# Edits to a minibinder against arrestin domain-containing protein 3

The target, from an arachnid arrestin domain-containing protein 3: MGKLRVFEIVFDNGKSVYNPSELVNGKCIVDLRGDMKMKTLRILMRGVAKVHWTESRSTGNRLGAYTEHYNAEIEYFLKRQVLFGSETGDGREVLTEGRHEFHFSFQLPSGGISTSFEGKYGSIRYWLKAEMEKPWTFNHKAKKHLL

The starting binder, 94 residues long: QRRYRVLRPRILPPERDRNGELIVIIVAEAELLDGSRPDRPVEVEFTVQDRRGRTDPVKAIATPHGSRYVAAGLIISDAENITEVLTVTVRDRQ

Computed backbone of the complex, before any changes:
Amino acid sequence: MGKLRVFEIVFDNGKSVYNPSELVNGKCIVDLRGDMKMKTLRILMRGVAKVHWTESRSTGNRLGAYTEHYNAEIEYFLKRQVLFGSETGDGREVLTEGRHEFHFSFQLPSGGISTSFEGKYGSIRYWLKAEMEKPWTFNHKAKKHLL
Amino acid sequence: QRRYRVLRPRILPPERDRNGELIVIIVAEAELLDGSRPDRPVEVEFTVQDRRGRTDPVKAIATPHGSRYVAAGLIISDAENITEVLTVTVRDRQ
Repeated sequence: MGKLRVFEIVFDNGKSVYNPSELVNGKCIVDLRGDMKMKTLRILMRGVAKVHWTESRSTGNRLGAYTEHYNAEIEYFLKRQVLFGSETGDGREVLTEGRHEFHFSFQLPSGGISTSFEGKYGSIRYWLKAEMEKPWTFNHKAKKHLL
Repeated sequence: QRRYRVLRPRILPPERDRNGELIVIIVAEAELLDGSRPDRPVEVEFTVQDRRGRTDPVKAIATPHGSRYVAAGLIISDAENITEVLTVTVRDRQ
């Protein structure tokens, strides 16, 4: 039972597949039943590769081999945009009742990125996340993957 | 700048994305020459050899893993030409 009726991210023209160097344009839709106090509404776009691998190792002090597990994370990019309010504000902003559309535009890197991917040793994922940061209570989040 | 020994640079078995395009994953470990334990992420730069010459450097961040740093990089463009990891350099972050 909250004031939040709709909180979602949509891409312009329904586009979900993007190429390097393209602009990712869209809007964050917020529809409220009543006024809502918040510090900020922000959106970020993140591209991350995760790598997991194993190696058989022998110890100088032990017989036989053992399997060691390794993890690494590779951040391709992180972009951030404030849609309403301020990251440094005191929580005095009020988003009024009704439907709001907050436009965003993020520039994808010019190269070195792939489609999203789930493999044996690695994964590559891209997503947008919108977050309402509220004073003295939990935040609302919306997430949308892109390809 | 601290001094590092690089260990076991290599290419993992190949992977392919949804379109069948090759993804090459390169990995390495490092340790501090003074024997101290890793305490914070450090910068790593791989140089790879291909069939036609050197490729551009691949930058990564190495993170603590026990007594060593570990790093991974991905090569997507021209991945089919990559044959081996040629060098790995490690630098403290600014």

The target site combines strands bearing Val51, Trp53, Glu55, Arg57 and Tyr70 with a loop running from Gly112 to Tyr121. All structures and binding effects described here are computer predictions, not measurements. Each variant is built on and compared with the reference, the best design so far. Edits always refer to the binder.

## p.Arg8Asn/p.Leu12Glu

In the binder's loops, Arg8 forms a salt bridge with target Glu55, near target Arg57, and Leu12 rests on target Trp53. If the binder is given p.Arg8Asn/p.Leu12Glu, it is predicted to bind worse. No reliable bound arrangement emerges. Removing a charge partner or placing a carboxylate by an aromatic ring could each be responsible.

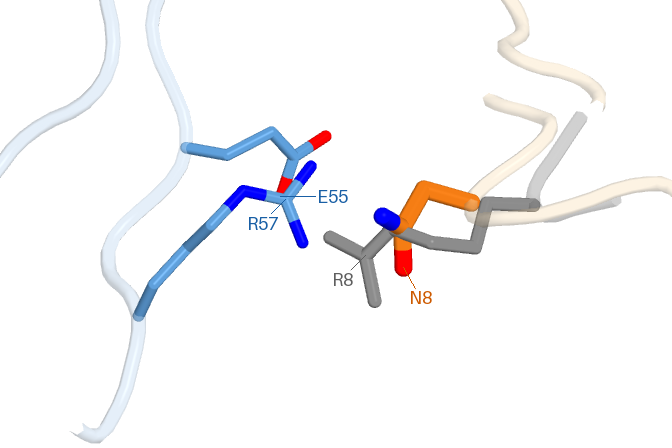
Close-up of p.Arg8Asn with target Glu55 and Arg57, showing the old side chain in gray, the new in orange and target residues in blue. Throughout, dashed lines are the polar contacts of just the one model drawn; a bond that most other predictions lack is treated as absent in the text.

## p.Glu15Val

Binder Glu15, on strand 2, lies against target Phe117, Gly119, Lys120 and Tyr121, hydrogen-bonding to the backbone of the last two. The edit leaves predicted binding about unchanged and is not kept. Valine touches only Tyr121, but binder Ile76 and Ser77 reach target Gly112, perhaps offsetting the loss.

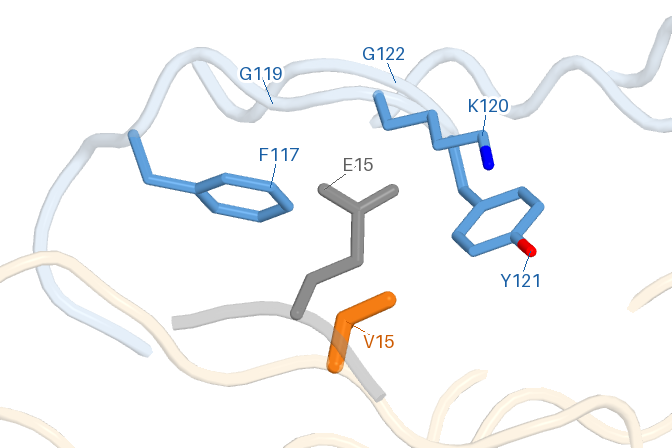
p.Glu15Val beside target Phe117, Gly119, Lys120 and Tyr121.

## p.Ala79Gly

Binder Ala79 sits in a loop without lasting target contact. Introduce p.Ala79Gly and the prediction is improved binding, so this variant becomes the reference. Glycine makes no steady contact either, and binder Glu15 loses its hold on target Tyr121. The contacts do not explain the gain.

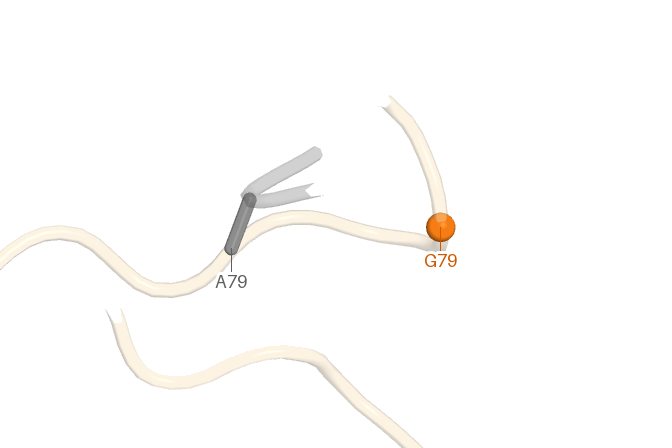
p.Ala79Gly, with the old binder laid onto the new pose and no target residue near enough to draw.

## p.Arg18Glu

Binder Arg18, in a loop, hydrogen-bonds to the side chain and backbone of target Ser116. With p.Arg18Glu, the binder is expected to bind worse. Glutamate finds no stable partner, probably because it is shorter and cannot donate hydrogen bonds as arginine does.

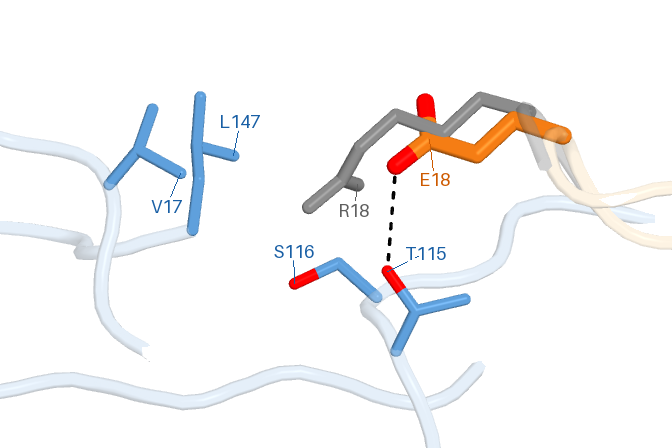
p.Arg18Glu beside target Val17, Thr115, Ser116 and Leu147.

## p.Glu15Pro

In the reference, binder Glu15 touches target Phe117, Gly119 and Lys120 and bonds to the Lys120 backbone. Proline here greatly weakens predicted binding. It makes no lasting contact, and binder Arg18 releases target Ser116. Lacking a backbone NH, proline may distort the strand that positions both residues.

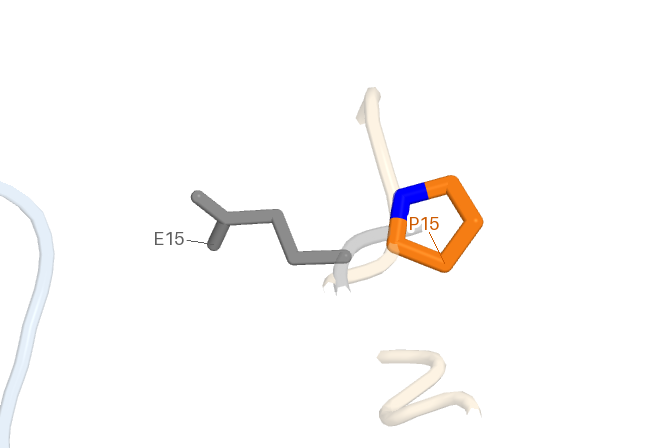
p.Glu15Pro, with the old binder laid onto the new pose and no target residue within drawing range.

## p.Glu15Lys/p.Arg68Tyr

Binder Glu15 meets the target loop around Lys120, while binder Arg68, on strand 6, sits near the like charge of target Arg57. Introduce both edits and the expected result is a steep decline in binding. The pose shifts: Tyr68 hydrogen-bonds to target Arg57 and Tyr70, and Lys15 touches target Tyr121, which binder Leu12, Pro13 and Ile25 leave. A positive charge near target Lys120 may be unfavorable, though neither edit is tested alone.

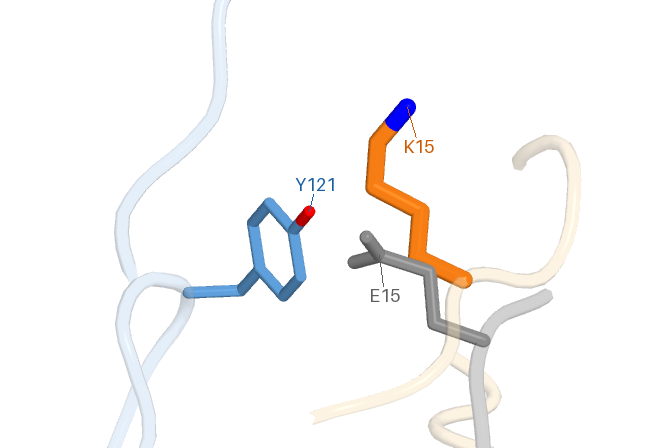
p.Glu15Lys and target Tyr121, with the old binder laid onto the new pose.

## p.Arg18Glu/p.Ile25Trp/p.Val27Asp/p.Arg68Ser

Binder Arg18 bonds to target Ser116, and binder Arg68 lies near target Arg57. On strand 3, Ile25 contacts target Val51 and Tyr121, and Val27 contacts target Trp53. Given these edits, the binder is predicted to bind far worse. The model finds no convincing placement. p.Arg18Glu is already unfavorable alone, and added bulk and charge on a hydrophobic surface plausibly compound the damage.

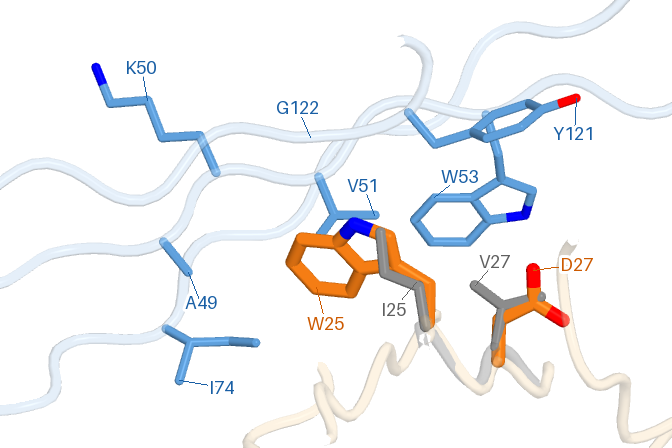
p.Ile25Trp/p.Val27Asp laid onto the earlier design's pose, near target Val51, Trp53, Ile74 and Tyr121.

## p.Tyr69Trp/p.Ile76Val

On binder strand 6, Tyr69 has no steady target contact and Ile76 leans on target Ser114. The pair strengthens predicted binding and joins p.Ala79Gly in the reference. Trp69 also stays off the target, and Val76 only grazes Ser114. Binder Asn19 gains a hydrogen bond to target Thr115, while binder Arg18 loses its bond to the Ser116 side chain. The loop may settle differently, but neither edit can be credited separately.

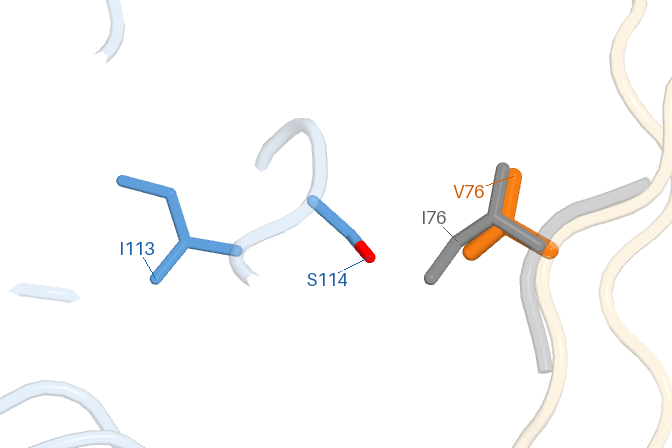
p.Ile76Val beside target Ile113 and Ser114.

## p.Glu15Gln

Binder Glu15 still lies along target Phe117, Gly119 and Lys120. Introduce its amide counterpart and predicted binding falls sharply. Gln15 keeps the bond to the Lys120 backbone and touches target Phe117 and Tyr121, while binder Arg10 and Asn19 lose bonds to target Thr54 and Thr115. The negative charge may matter near Lys120, although no salt bridge appears and neutral valine is tolerated in the starting design.

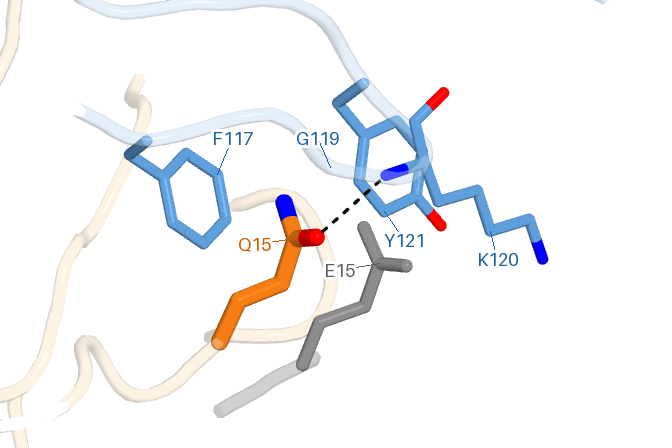
p.Glu15Gln beside target Phe117, Gly119, Lys120 and Tyr121.

## p.Val27Phe/p.Val76Ile

Binder Val27 rests on target Trp53, and binder Val76 brushes target Ser114. If both are enlarged this way, the binder is expected to bind far worse. Phe27 reaches target Trp53 and Tyr70, and Ile76 meets target Ile113 and Ser114, but binder Arg10 and Asn19 lose their bonds to target Thr54 and Thr115. Since earlier references carry Ile76, crowding by the phenyl ring is the likelier cause.

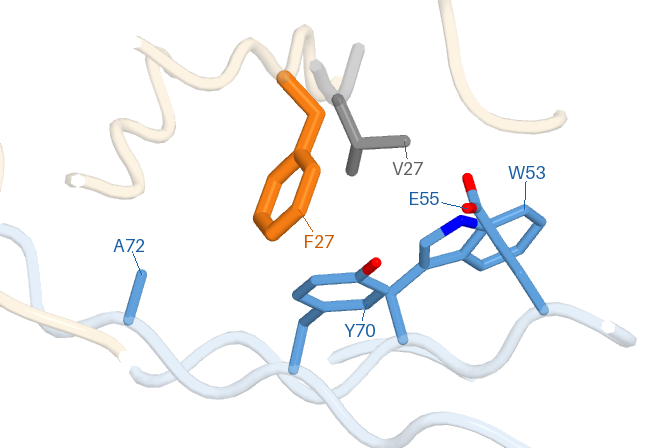
p.Val27Phe beside target Trp53, Glu55, Tyr70 and Ala72.

## p.Pro13Val/p.Asp17Asn/p.Glu29Arg/p.Arg68Glu

Binder Pro13 touches target Tyr121, and binder Asp17 skims target Thr115 and Phe117. Binder Glu29 contacts target Tyr70 and pairs with target Arg57 but sits near target Glu55; binder Arg68 also neighbors Arg57. Together the edits strengthen predicted binding, and all enter the reference.

Arg29 now forms a salt bridge with target Glu55, though it remains near Arg57, and binder Glu68 forms one with Arg57. Asn17 hydrogen-bonds to target Ser114, while Val13 only grazes Tyr121. Better charge matching is a plausible reason, but the contributions are not separated.

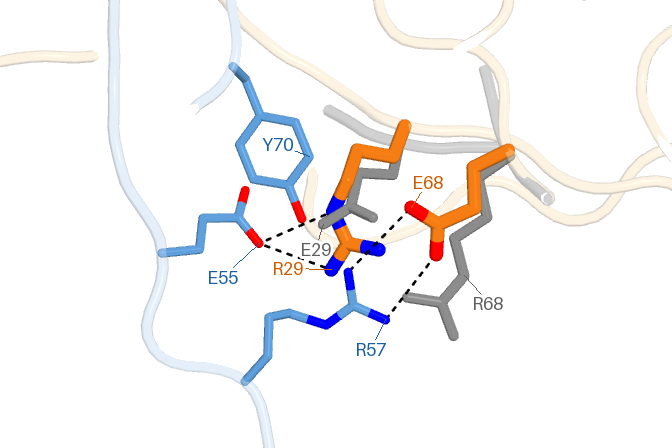
p.Glu29Arg/p.Arg68Glu beside target Glu55, Arg57 and Tyr70.

## p.Glu15Val/p.Val27Ile

Binder Glu15 bonds to the backbone of target Lys120, and binder Val27 contacts target Trp53. Introduce these edits and the result is a large decline in modelled binding. Val15 touches only target Phe117, Ile27 stays on Trp53, and binder Ile25 leaves target Tyr121. Because p.Glu15Val makes little difference in the starting design, either the larger residue 27 is costly or this reference depends more on Glu15.

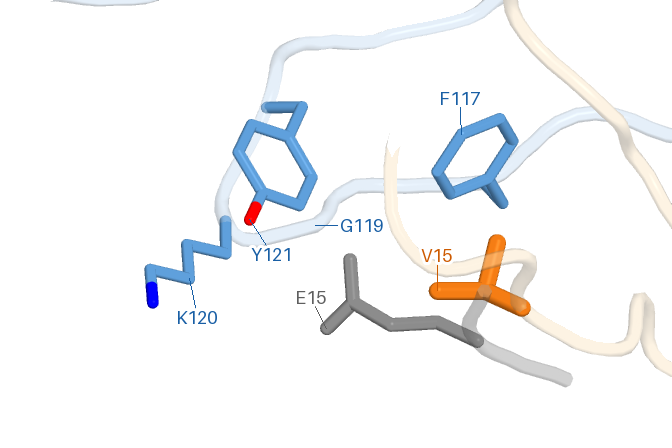
p.Glu15Val with target Phe117, Gly119, Lys120 and Tyr121.

## p.Arg8Phe/p.Arg10Ile/p.Val27Tyr/p.Glu68Phe

Binder Arg8 and Arg10 form salt bridges with target Glu55, and Arg10 also bonds to the target Thr54 backbone. Binder Val27 meets target Trp53, and binder Glu68 pairs with target Arg57. So edited, the binder is predicted to bind far worse. Phe8 and Ile10 make no steady contact, and Phe68 scarcely reaches Arg57. Tyr27 keeps Trp53 and hydrogen-bonds to Glu55, which apparently cannot replace the lost charge pairs.

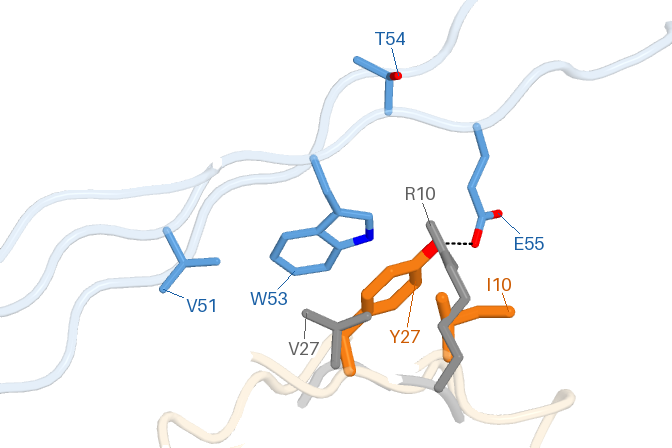
p.Val27Tyr and p.Arg10Ile beside target Val51, Trp53, Thr54 and Glu55.

## p.Glu15Ala/p.Arg18Ala/p.Arg29Glu/p.His65Arg

Binder Glu15 and Arg18 hold the target loop at Lys120 and Ser116, and binder Arg29 pairs with target Glu55. Binder His65, on strand 5, bonds to target Glu68 and touches target Tyr70. This combination greatly weakens predicted binding. Ala15 retains only target Phe117, Ala18 disengages, Glu29 faces the like charge of Glu55, and binder Glu68 loses target Arg57. These losses probably outweigh the salt bridge that Arg65 gains with target Glu68.

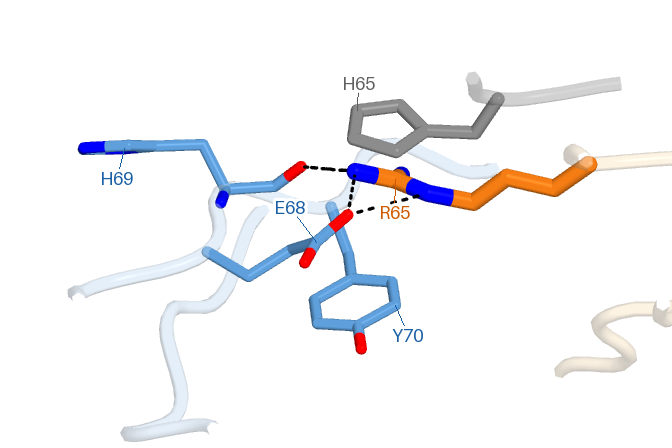
p.His65Arg beside target Glu68, His69 and Tyr70.

## p.Val13Pro/p.Glu68His

Binder Val13 lightly touches target Tyr121, and binder Glu68 pairs with target Arg57. Introduce p.Val13Pro/p.Glu68His and the prediction shows no real shift in binding, so the reference stands. Pro13 settles against Tyr121, while His68 has no lasting partner. Either the salt bridge contributes little or the proline contact compensates.

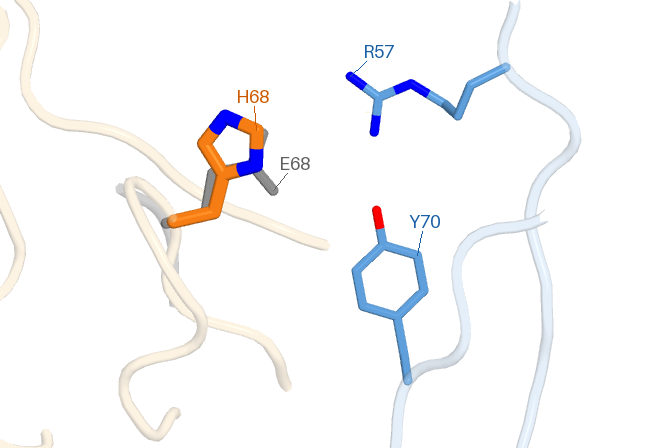
p.Glu68His beside target Arg57 and Tyr70.

## p.Asn17Val

Binder Asn17, on strand 2, hydrogen-bonds to target Ser114. Given p.Asn17Val, the binder is expected to bind far worse. Valine lies against target Thr115 and Phe117 but cannot make that bond, and binder Arg18 slips off Thr115. This hydroxyl-rich stretch seems to prefer a polar partner.

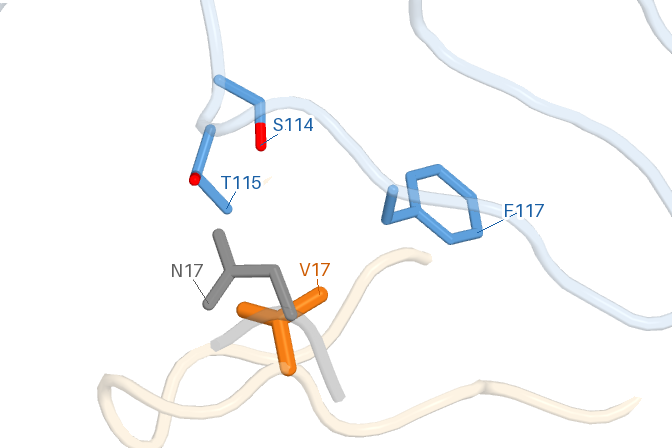
p.Asn17Val beside target Ser114, Thr115 and Phe117.

## The final design

The best design carries p.Pro13Val/p.Asp17Asn/p.Glu29Arg/p.Arg68Glu/p.Tyr69Trp/p.Ile76Val/p.Ala79Gly. It is predicted to bind far better than the starting binder, with a confidently modelled interface.

Its sequence: QRRYRVLRPRILVPERNRNGELIVIIVARAELLDGSRPDRPVEVEFTVQDRRGRTDPVKAIATPHGSEWVAAGLIVSDGENITEVLTVTVRDRQ

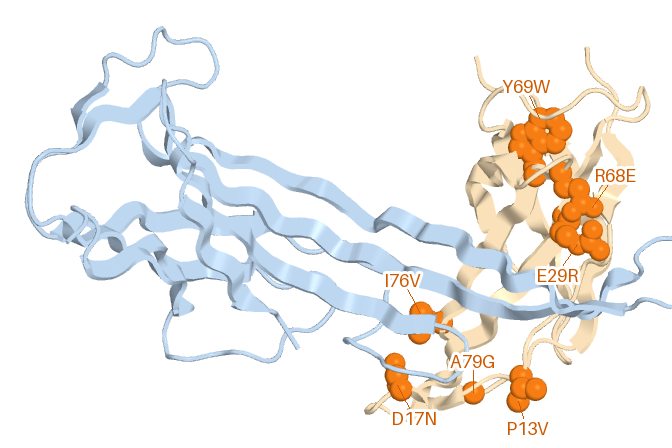
The whole final complex, with the target pale blue, the binder pale orange and side chains that differ from the start as orange spheres.

## What the target wants from a binder

Along the target loop, the predictions favor polar partners: binder Glu15 at Lys120, Asn17 at Ser114 and Arg18 at Ser116. Even glutamine at binder position 15 is disfavored, as are proline there, valine at 17 and glutamate at 18.

Across the hydrophobic surface, they favor keeping modest nonpolar side chains: binder Ile23 on target Phe117, Ile25 on Val51 and Tyr121, Val27 and Val70 on Trp53, Ala72 on Val51, and Leu74 on Ile124. Only positions 25 and 27 among these are edited. Every variant with a larger or charged residue there is predicted to fare far worse, although each also carries other edits.

At the charged patch, the predictions favor binder arginines at 8, 10 and 29 around target Glu55. Binder Glu68 complements target Arg57, but histidine serves about as well when Pro13 is restored. Binder Gly79, and Trp69 together with Val76, are favored despite little direct contact. Throughout, the predictions warn against trading established hydrogen bonds and the Glu55 salt bridges for extra hydrophobic bulk.